The target is a Sel1 repeat family protein from Oxalobacter paraformigenes, or possibly one domain of it. Its binding site is a largely helical surface where aliphatic and aromatic side chains lie among amides and positive charges.

Target sequence: MKKDYKEAMKWFRRAAEHGDNQAYVNIGILYGRGDGVRKDPNRAVQYYILGAQKGESEAQGLLGMAYALGKGITQDNEKALFWYKKAAGNGNIDAMKELGAIYANGRLGVKKDPEEAERWNAMAKKAEEQERN

The starting design is an 82-residue minibinder: EDEDEDEELIEIIDRSSDAGRSDLPVAALEFKVMNNMSDKKFRKLFKKLKEVAKENGLSDESSSQEDYKKLVKETAKEMKKE

Structure prediction before any mutation:
């Protein structure tokens, strides 16, 4: 069954007008996948930036990934790390785990640093425990 | 009057992206975030950027994101002087 992504887009745009910053993430995902719109990674990134500016940690994590992969925006290791760290600082557990992996494996231009990796992994574990409580 | 000042950033961005200058909104939004720029200041900057990018011959076909980033920085600097 084909979902009504055109109607979903209308609802997300109205939600953004009423201060629902998650709407930027949802709109960006629709453009990133081409659901109800022509696939447009560049426009997806524009919506991720809007959400990231509003403090939405999911948008910040998606923006970090876009920079890491060069999807819709020019690849940039330093900006990828910046946004992953922002997302992690705002409670994004997936970003914490990704930073752990980045430092464990020396990705995005960082030197392998098992101690830094453990600090990020410990943060992720603590955050997961707090969500359950 | 207030309607133009309150126009949603989504609508402004969509119009520019539909006009084939997708890299300009990305560069401008990056600058907005890096400088903690208000929506109102951003709307003024972006309106000027569309004009200056056209005057300087920048387009997605002939320009890089770095070209747009330089334009954003230069335009914002000139607007501060004025």
């Amino acid at each position: 069954m084909k979902k009504d992504y055109k109607e979903a887009m209308k609802w997300f745009r109205r939600a953004a007008e009423h201060g629902d910053n998650q709407a930027y993430v949802n709109i960006g995902i629709l453009y990133g996948r081409g659901d109800g719109v022509r696939k447009d990674p560049n426009r997806a990134v524009q919506y991720y930036i809007l959400g990231a500016q509003k403090g939405e940690s999911e948008a910040q994590g998606l923006l970090g990934m876009a920079y890491a992969l060069g999807k819709g925006i020019t690849q940039d290791n330093e900006k990828a790390l910046f946004w992953y760290k922002k997302a992690a600082g705002n409670g994004n557990i997936d970003a914490m785990k990704e930073l752990g992996a980045i430092y464990a494996n020396g990705r995005l231009g960082v030197k392998k640093d098992p101690e830094e990796a453990e600090r990020w992994n410990a943060m992720a574990k603590k955050a997961e425990e707090q969500e359950r409580n | 009057e207030d309607e133009d000042e309150d126009e949603e950033l989504i609508e402004i961005i969509d119009r520019s992206s539909d006009a084939g200058r997708s890299d300009l909104p990305v560069a401008a939004l990056e600058f907005k975030v890096m400088n903690n720029m208000s929506d109102k200041k951003f709307r003024k900057l972006f309106k000027k950027l569309k004009e200056v990018a056209k005057e300087n011959g920048l387009s997605d076909e002939s320009s890089s994101q770095e070209d747009y980033k330089k334009l954003v920085k230069e335009t914002a600097k000139e607007m501060k002087k004025e």

The binder's first helix lies against target Arg13, Tyr24, Arg43 and Tyr47, while its second runs past target Gln46, Ile49, Leu50 and Gln53 toward Tyr67, Lys79 and Trp83. All structures and binding effects described here are computed estimates that await experimental confirmation.

The first variant combines L29Y and E30Y, and is predicted to bind far more weakly than the starting design. In the original second helix, Leu29 rests on target Gln46, Ile49 and Leu50, while Glu30 hydrogen-bonds to target Tyr67 and forms a salt bridge with Lys79. No reliable bound arrangement emerges, perhaps because of added bulk, lost charge or both.

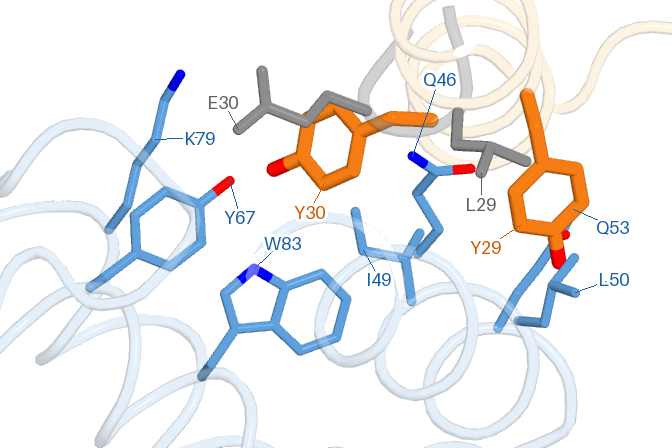
L29Y and E30Y are overlaid on the earlier pose near target Gln46, Leu50, Tyr67 and Lys79, with old side chains gray, new ones orange and target residues blue. Here and below, any dashes link polar atoms that lie close in one sampled model; the text follows the consensus of the predictions, so the two can differ.

When E30I with K69E is assessed, predicted binding is much weaker than for the best design so far. Reversing binder Lys69, in the fourth helix, should relieve repulsion from target Lys79, but isoleucine cannot replace the polar bonds of Glu30. The complex is left without a dependable geometry.

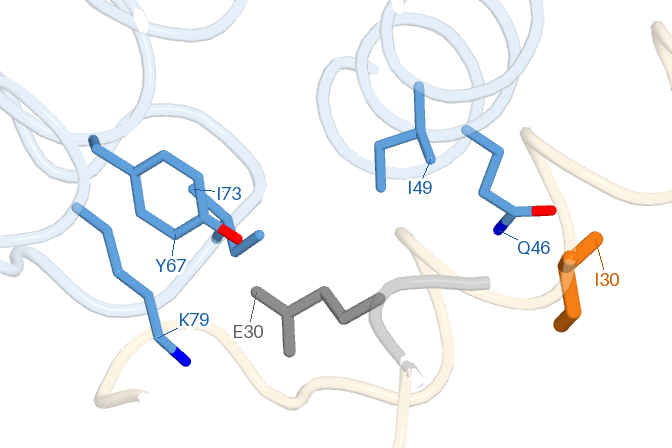
E30I is overlaid on the earlier pose beside target Tyr67 and Lys79.

The pairing of E8A and E30A is a large predicted regression. Binder Glu8, in a loop, leans on target Glu17, and alanine at position 30 gives up the carboxylate without adding bulk. Crowding is therefore an unlikely reason for the uncertain placement.

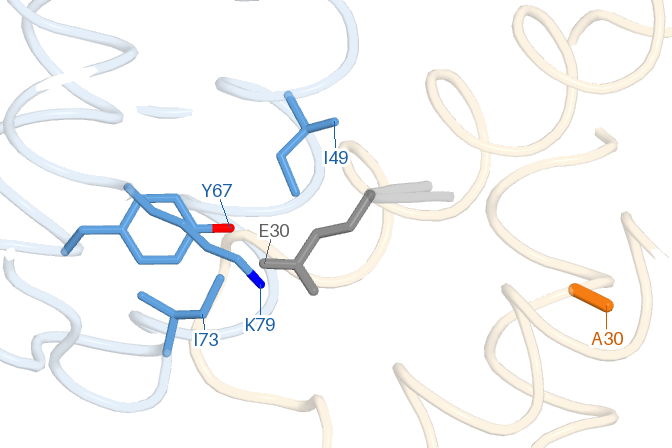
E30A is overlaid on the earlier pose near target Tyr67 and Lys79.

Here S22F and E30N sharply lower predicted binding, and the model finds no convincing complex. Phenylalanine replaces a second-helix serine that only grazes target Asn42 and Gln46. Asparagine keeps position 30 polar, but is shorter than glutamate and cannot form a salt bridge with target Lys79.

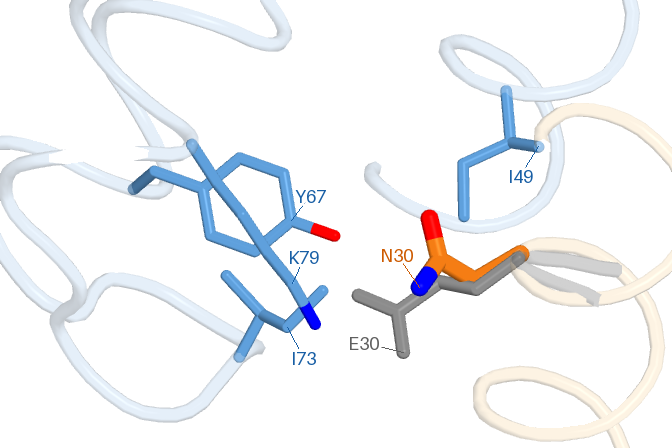
E30N is overlaid on the earlier pose with target Tyr67, Ile73 and Lys79.

A variant carrying D14A and V33T is predicted to bind more weakly than the best design so far. Binder Asp14, in the first helix, pairs with target Arg13 and Arg43 and hydrogen-bonds to Tyr47, none of which alanine's side chain can do. Threonine adds a hydroxyl where Val33 meets target Gln53 and Trp83. Either could account for the unsettled interface.

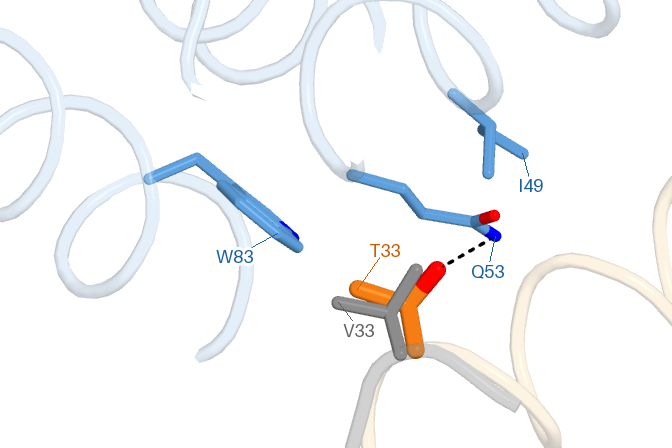
V33T is shown with target Ile49, Gln53 and Trp83.

With D18E and K32F, the binder is expected to hold the target much less strongly, and its position becomes uncertain. Binder Asp18 only brushes target Arg43 and keeps its charge as glutamate. Lys32, in the second helix, lies against target Gln53 and donates a hydrogen bond that phenylalanine cannot supply.

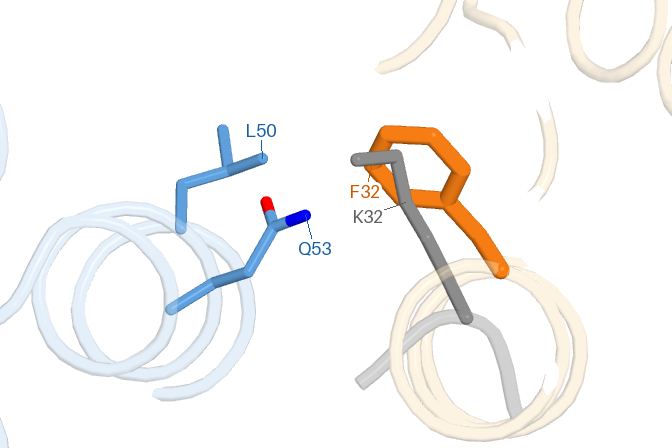
K32F is shown beside target Leu50 and Gln53.

E8R with K32Y marks a steep predicted decline. Arginine could in principle complement target Glu17, and tyrosine has a hydroxyl to offer Gln53. Yet no trustworthy complex forms, possibly because a rigid ring substitutes poorly for the flexible lysine.

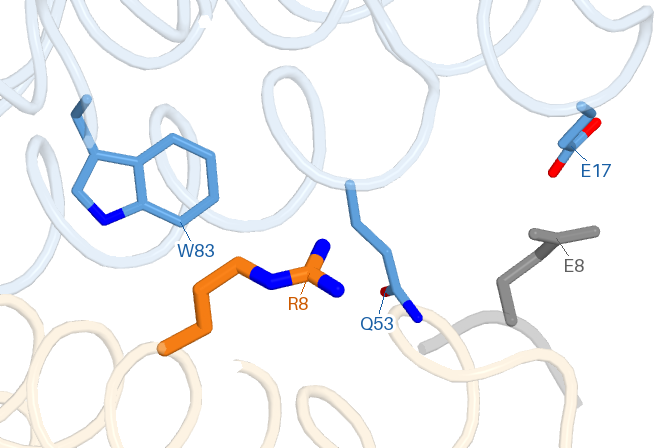
E8R is overlaid on the earlier pose, with target Glu17, Gln53 and Trp83 drawn.

Together, K32F and V33I greatly reduce predicted binding. Both enlarge binder side chains that meet target Gln53, and the Lys32 hydrogen bond is again forfeited. Crowding is plausible, although the model gives no firm arrangement to inspect.

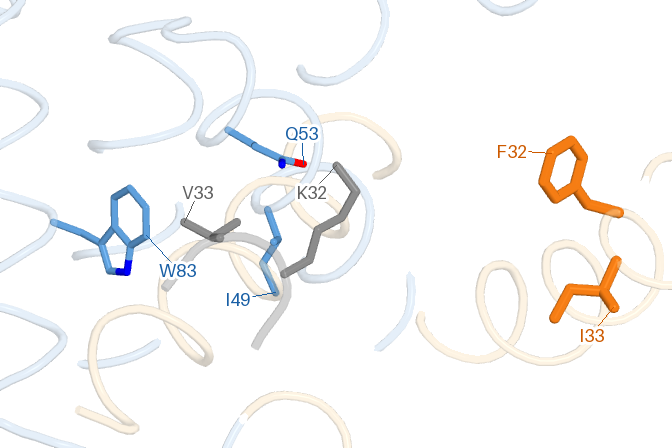
V33I and K32F are overlaid on the earlier pose near target Ile49, Gln53 and Trp83.

The S17T and E30W variant is predicted to bind far more weakly than the best design so far. Binder Ser17 has only glancing contact with target Arg43 and Gln46, and threonine preserves its hydroxyl. Replacing Glu30 with a large, neutral indole seems the likelier reason that no clear binding mode appears.

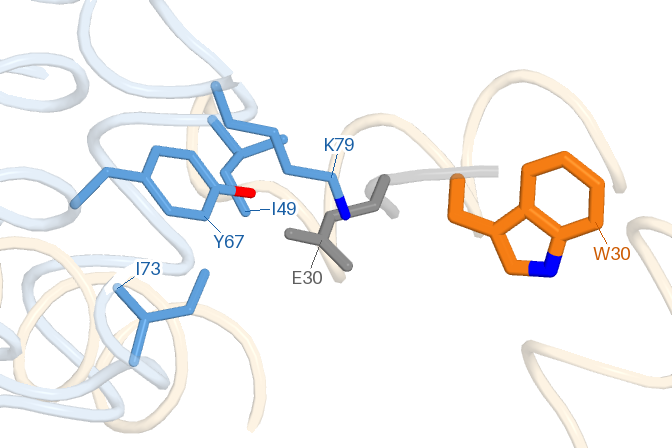
E30W is overlaid on the earlier pose beside target Tyr67 and Lys79.

For I10L with E30R, computed binding is much weaker and the placement is again unresolved. Leucine reshapes a first-helix side chain that sits on target Tyr24 and Tyr47, while arginine brings positive charge toward target Lys79. Every replacement of Glu30 has accompanied a large loss, which suggests that its carboxylate matters, though none is tested alone.

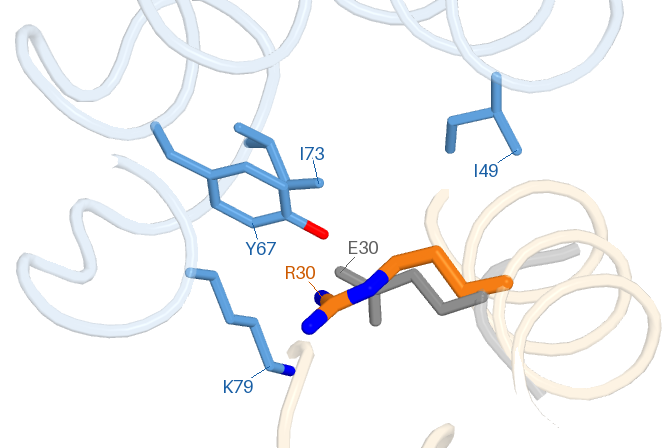
E30R is overlaid on the earlier pose near target Tyr67 and Lys79.

L9I with D18E brings essentially no predicted change from the best design so far. In the first helix, isoleucine rests on target Leu50 as leucine did, and Glu18 remains at the fringe of target Arg43. This tolerance of D18E points to K32F as the probable liability in their earlier pairing.

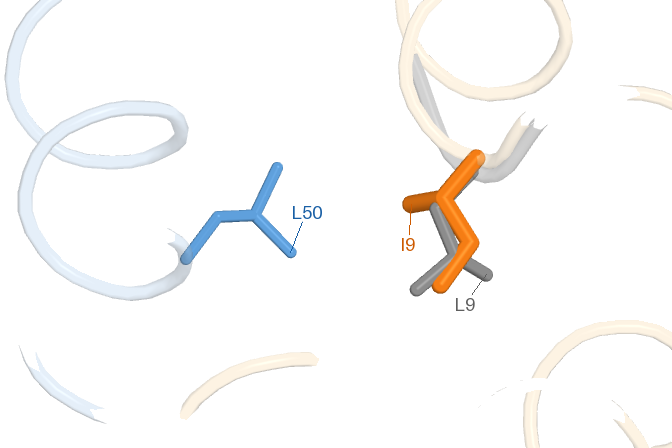
L9I is shown against target Leu50.

Here D14M and L29Y lower predicted binding severely, leaving no credible complex. Methionine removes the binder's charge between target Arg13 and Arg43, while tyrosine may be too large for the leucine's place on Gln46, Ile49 and Leu50. Their effects cannot be separated.

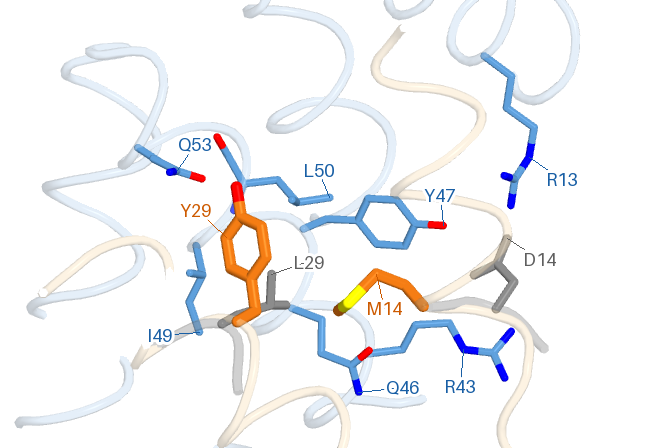
L29Y and D14M are overlaid on the earlier pose among target Arg13, Arg43, Gln46, Tyr47, Ile49 and Leu50.

A variant with V26T and N36D is predicted to bind more strongly than the best design so far. Val26, in the second helix, lay against target Gln46 and Ile73. The similarly shaped threonine keeps the Ile73 contact and hydrogen-bonds to target Asn42 and Gln46, so its hydroxyl plausibly suits this partly polar spot. Loop position 36 has no persistent target contact before or after. Elsewhere, binder Glu11 no longer sits near the like-charged target Glu17, and binder Gln65 stops packing on target Thr74. Both mutations are carried forward.

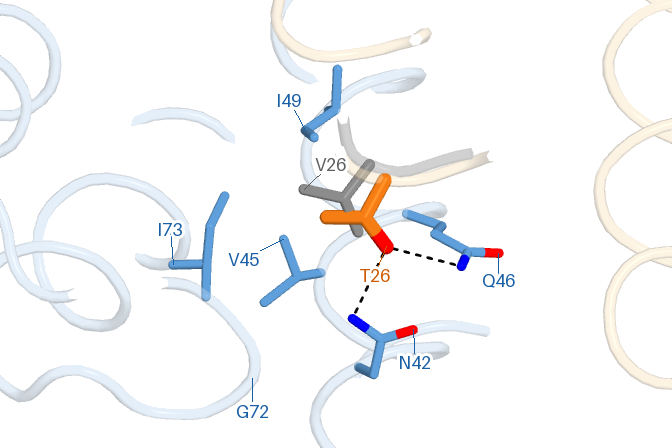
V26T is shown with target Asn42, Gln46 and Ile73.

On this new background, E3L with L29K is expected to bind far less strongly, and no well-defined complex is found. Binder Glu3 is a loop residue with no lasting hold on the target. The likelier cost is placing a charged lysine where Leu29 covers the hydrophobic target residues Ile49 and Leu50.

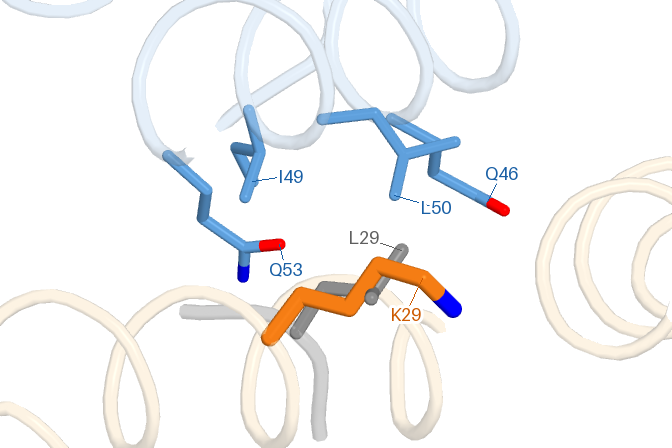
L29K is shown near target Gln46, Ile49 and Leu50.

E11D with M34F is a predicted improvement on the best design so far. Binder Glu11 had no stable partner, whereas aspartate forms a salt bridge with target Arg13, albeit near the like charge of Glu17. Binder Met34 only skimmed target Phe82 and Trp83, whereas phenylalanine nestles against both and against Lys79. Either gain may outweigh the packing lost by binder Ile13 on target Tyr47 and Leu50, and by binder Lys32 on Gln53. Both mutations are kept.

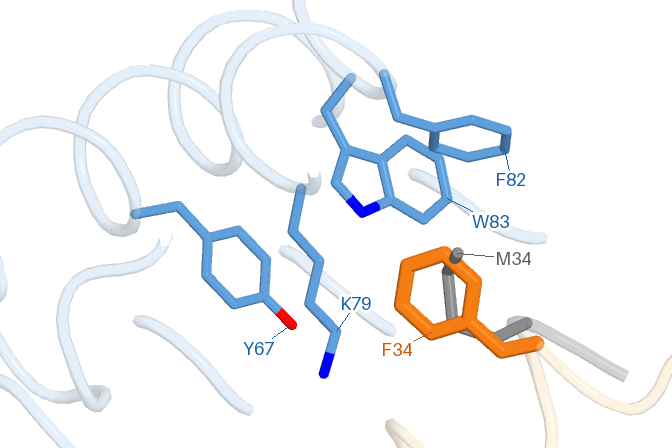
M34F is shown with target Lys79, Phe82 and Trp83.

Here I10L and F46Y lower predicted binding. Leucine retains target Tyr24 and Tyr47 but trades Leu50 for Ala16 and Glu17, while binder position 46, in the third helix, makes no consistent target contact either way. Other contacts appear, including a salt bridge from binder Asp6 to target Lys54, so the interface does not readily explain the decline. The variant is set aside.

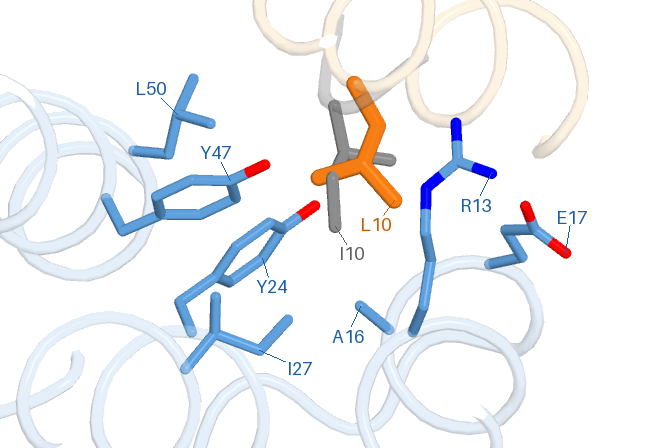
I10L is shown among target Ala16, Glu17, Tyr24, Tyr47 and Leu50.

The variant combining P25N and V33A is predicted to bind more strongly than the best design so far. In the second helix, Pro25 scarcely reached target Gln46, whereas asparagine lies against it and forms a hydrogen bond. Alanine keeps the valine's contact with target Trp83 and also meets Gln53, perhaps because a smaller side chain allows a closer approach. Binder Asp36 now hydrogen-bonds to Gln53 and binder Ile13 regains Tyr47. Against this, binder Asp14 loses its Arg43 salt bridge, Ile10 loses its packing on Tyr47, and Lys32 comes near the like-charged target Lys54. Both mutations are retained, with the credit unassigned.

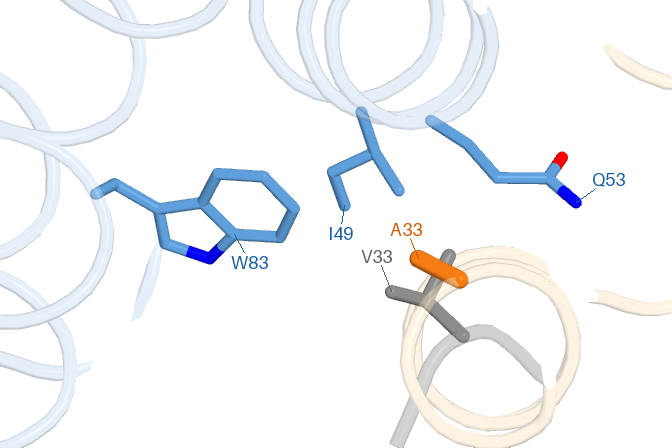
V33A is shown with target Ile49, Gln53 and Trp83.

This variant is the best overall, carrying E11D, P25N, V26T, V33A, M34F and N36D. Its interface is modelled with confidence, and its predicted binding is far stronger than that of the starting design.

Final sequence: EDEDEDEELIDIIDRSSDAGRSDLNTAALEFKAFNDMSDKKFRKLFKKLKEVAKENGLSDESSSQEDYKKLVKETAKEMKKE

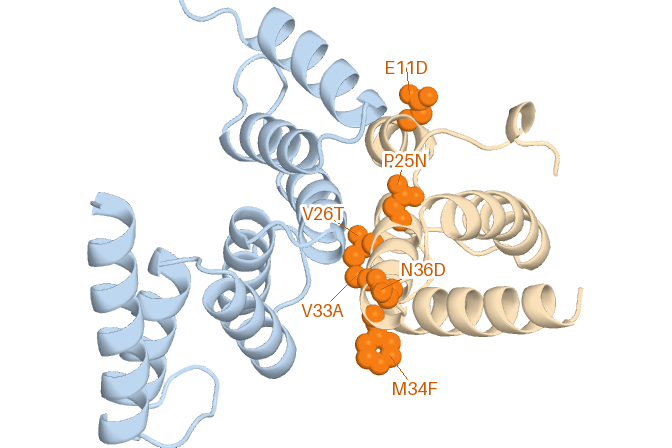
The final complex shows the target in pale blue, the binder in pale orange and the side chains that differ from the start as orange spheres.

The predictions favor a binder that keeps acidic anchors on both contacting helices: Asp14 toward target Arg13, Tyr31 and Tyr47, and Glu30 toward target Tyr67 and Lys79. Binder Asp39 adds a salt bridge to target Lys54. Aliphatic side chains supply much of the packing, with leucine or isoleucine at position 9 on target Leu50, Ile10 on Tyr24, Ile13 on Gln46 and Tyr47, and Leu29 on Gln46 and Ile49.

Around target Asn42 and Gln46, the models favor compact polar residues such as Asn25 and Thr26. Target Gln53 takes hydrogen bonds from binder Lys32, Asp36 and the backbone of Met37, with a small Ala33 alongside Trp83. Asp11 and Phe34 arrive together with a predicted gain, but their contacts are not evident in the final interface, so their roles are less certain.

Although every mutation is tested as part of a pair, the predictions argue against removing the charge at binder position 14 or 30, placing tyrosine or lysine at 29, and putting an aromatic ring at 32.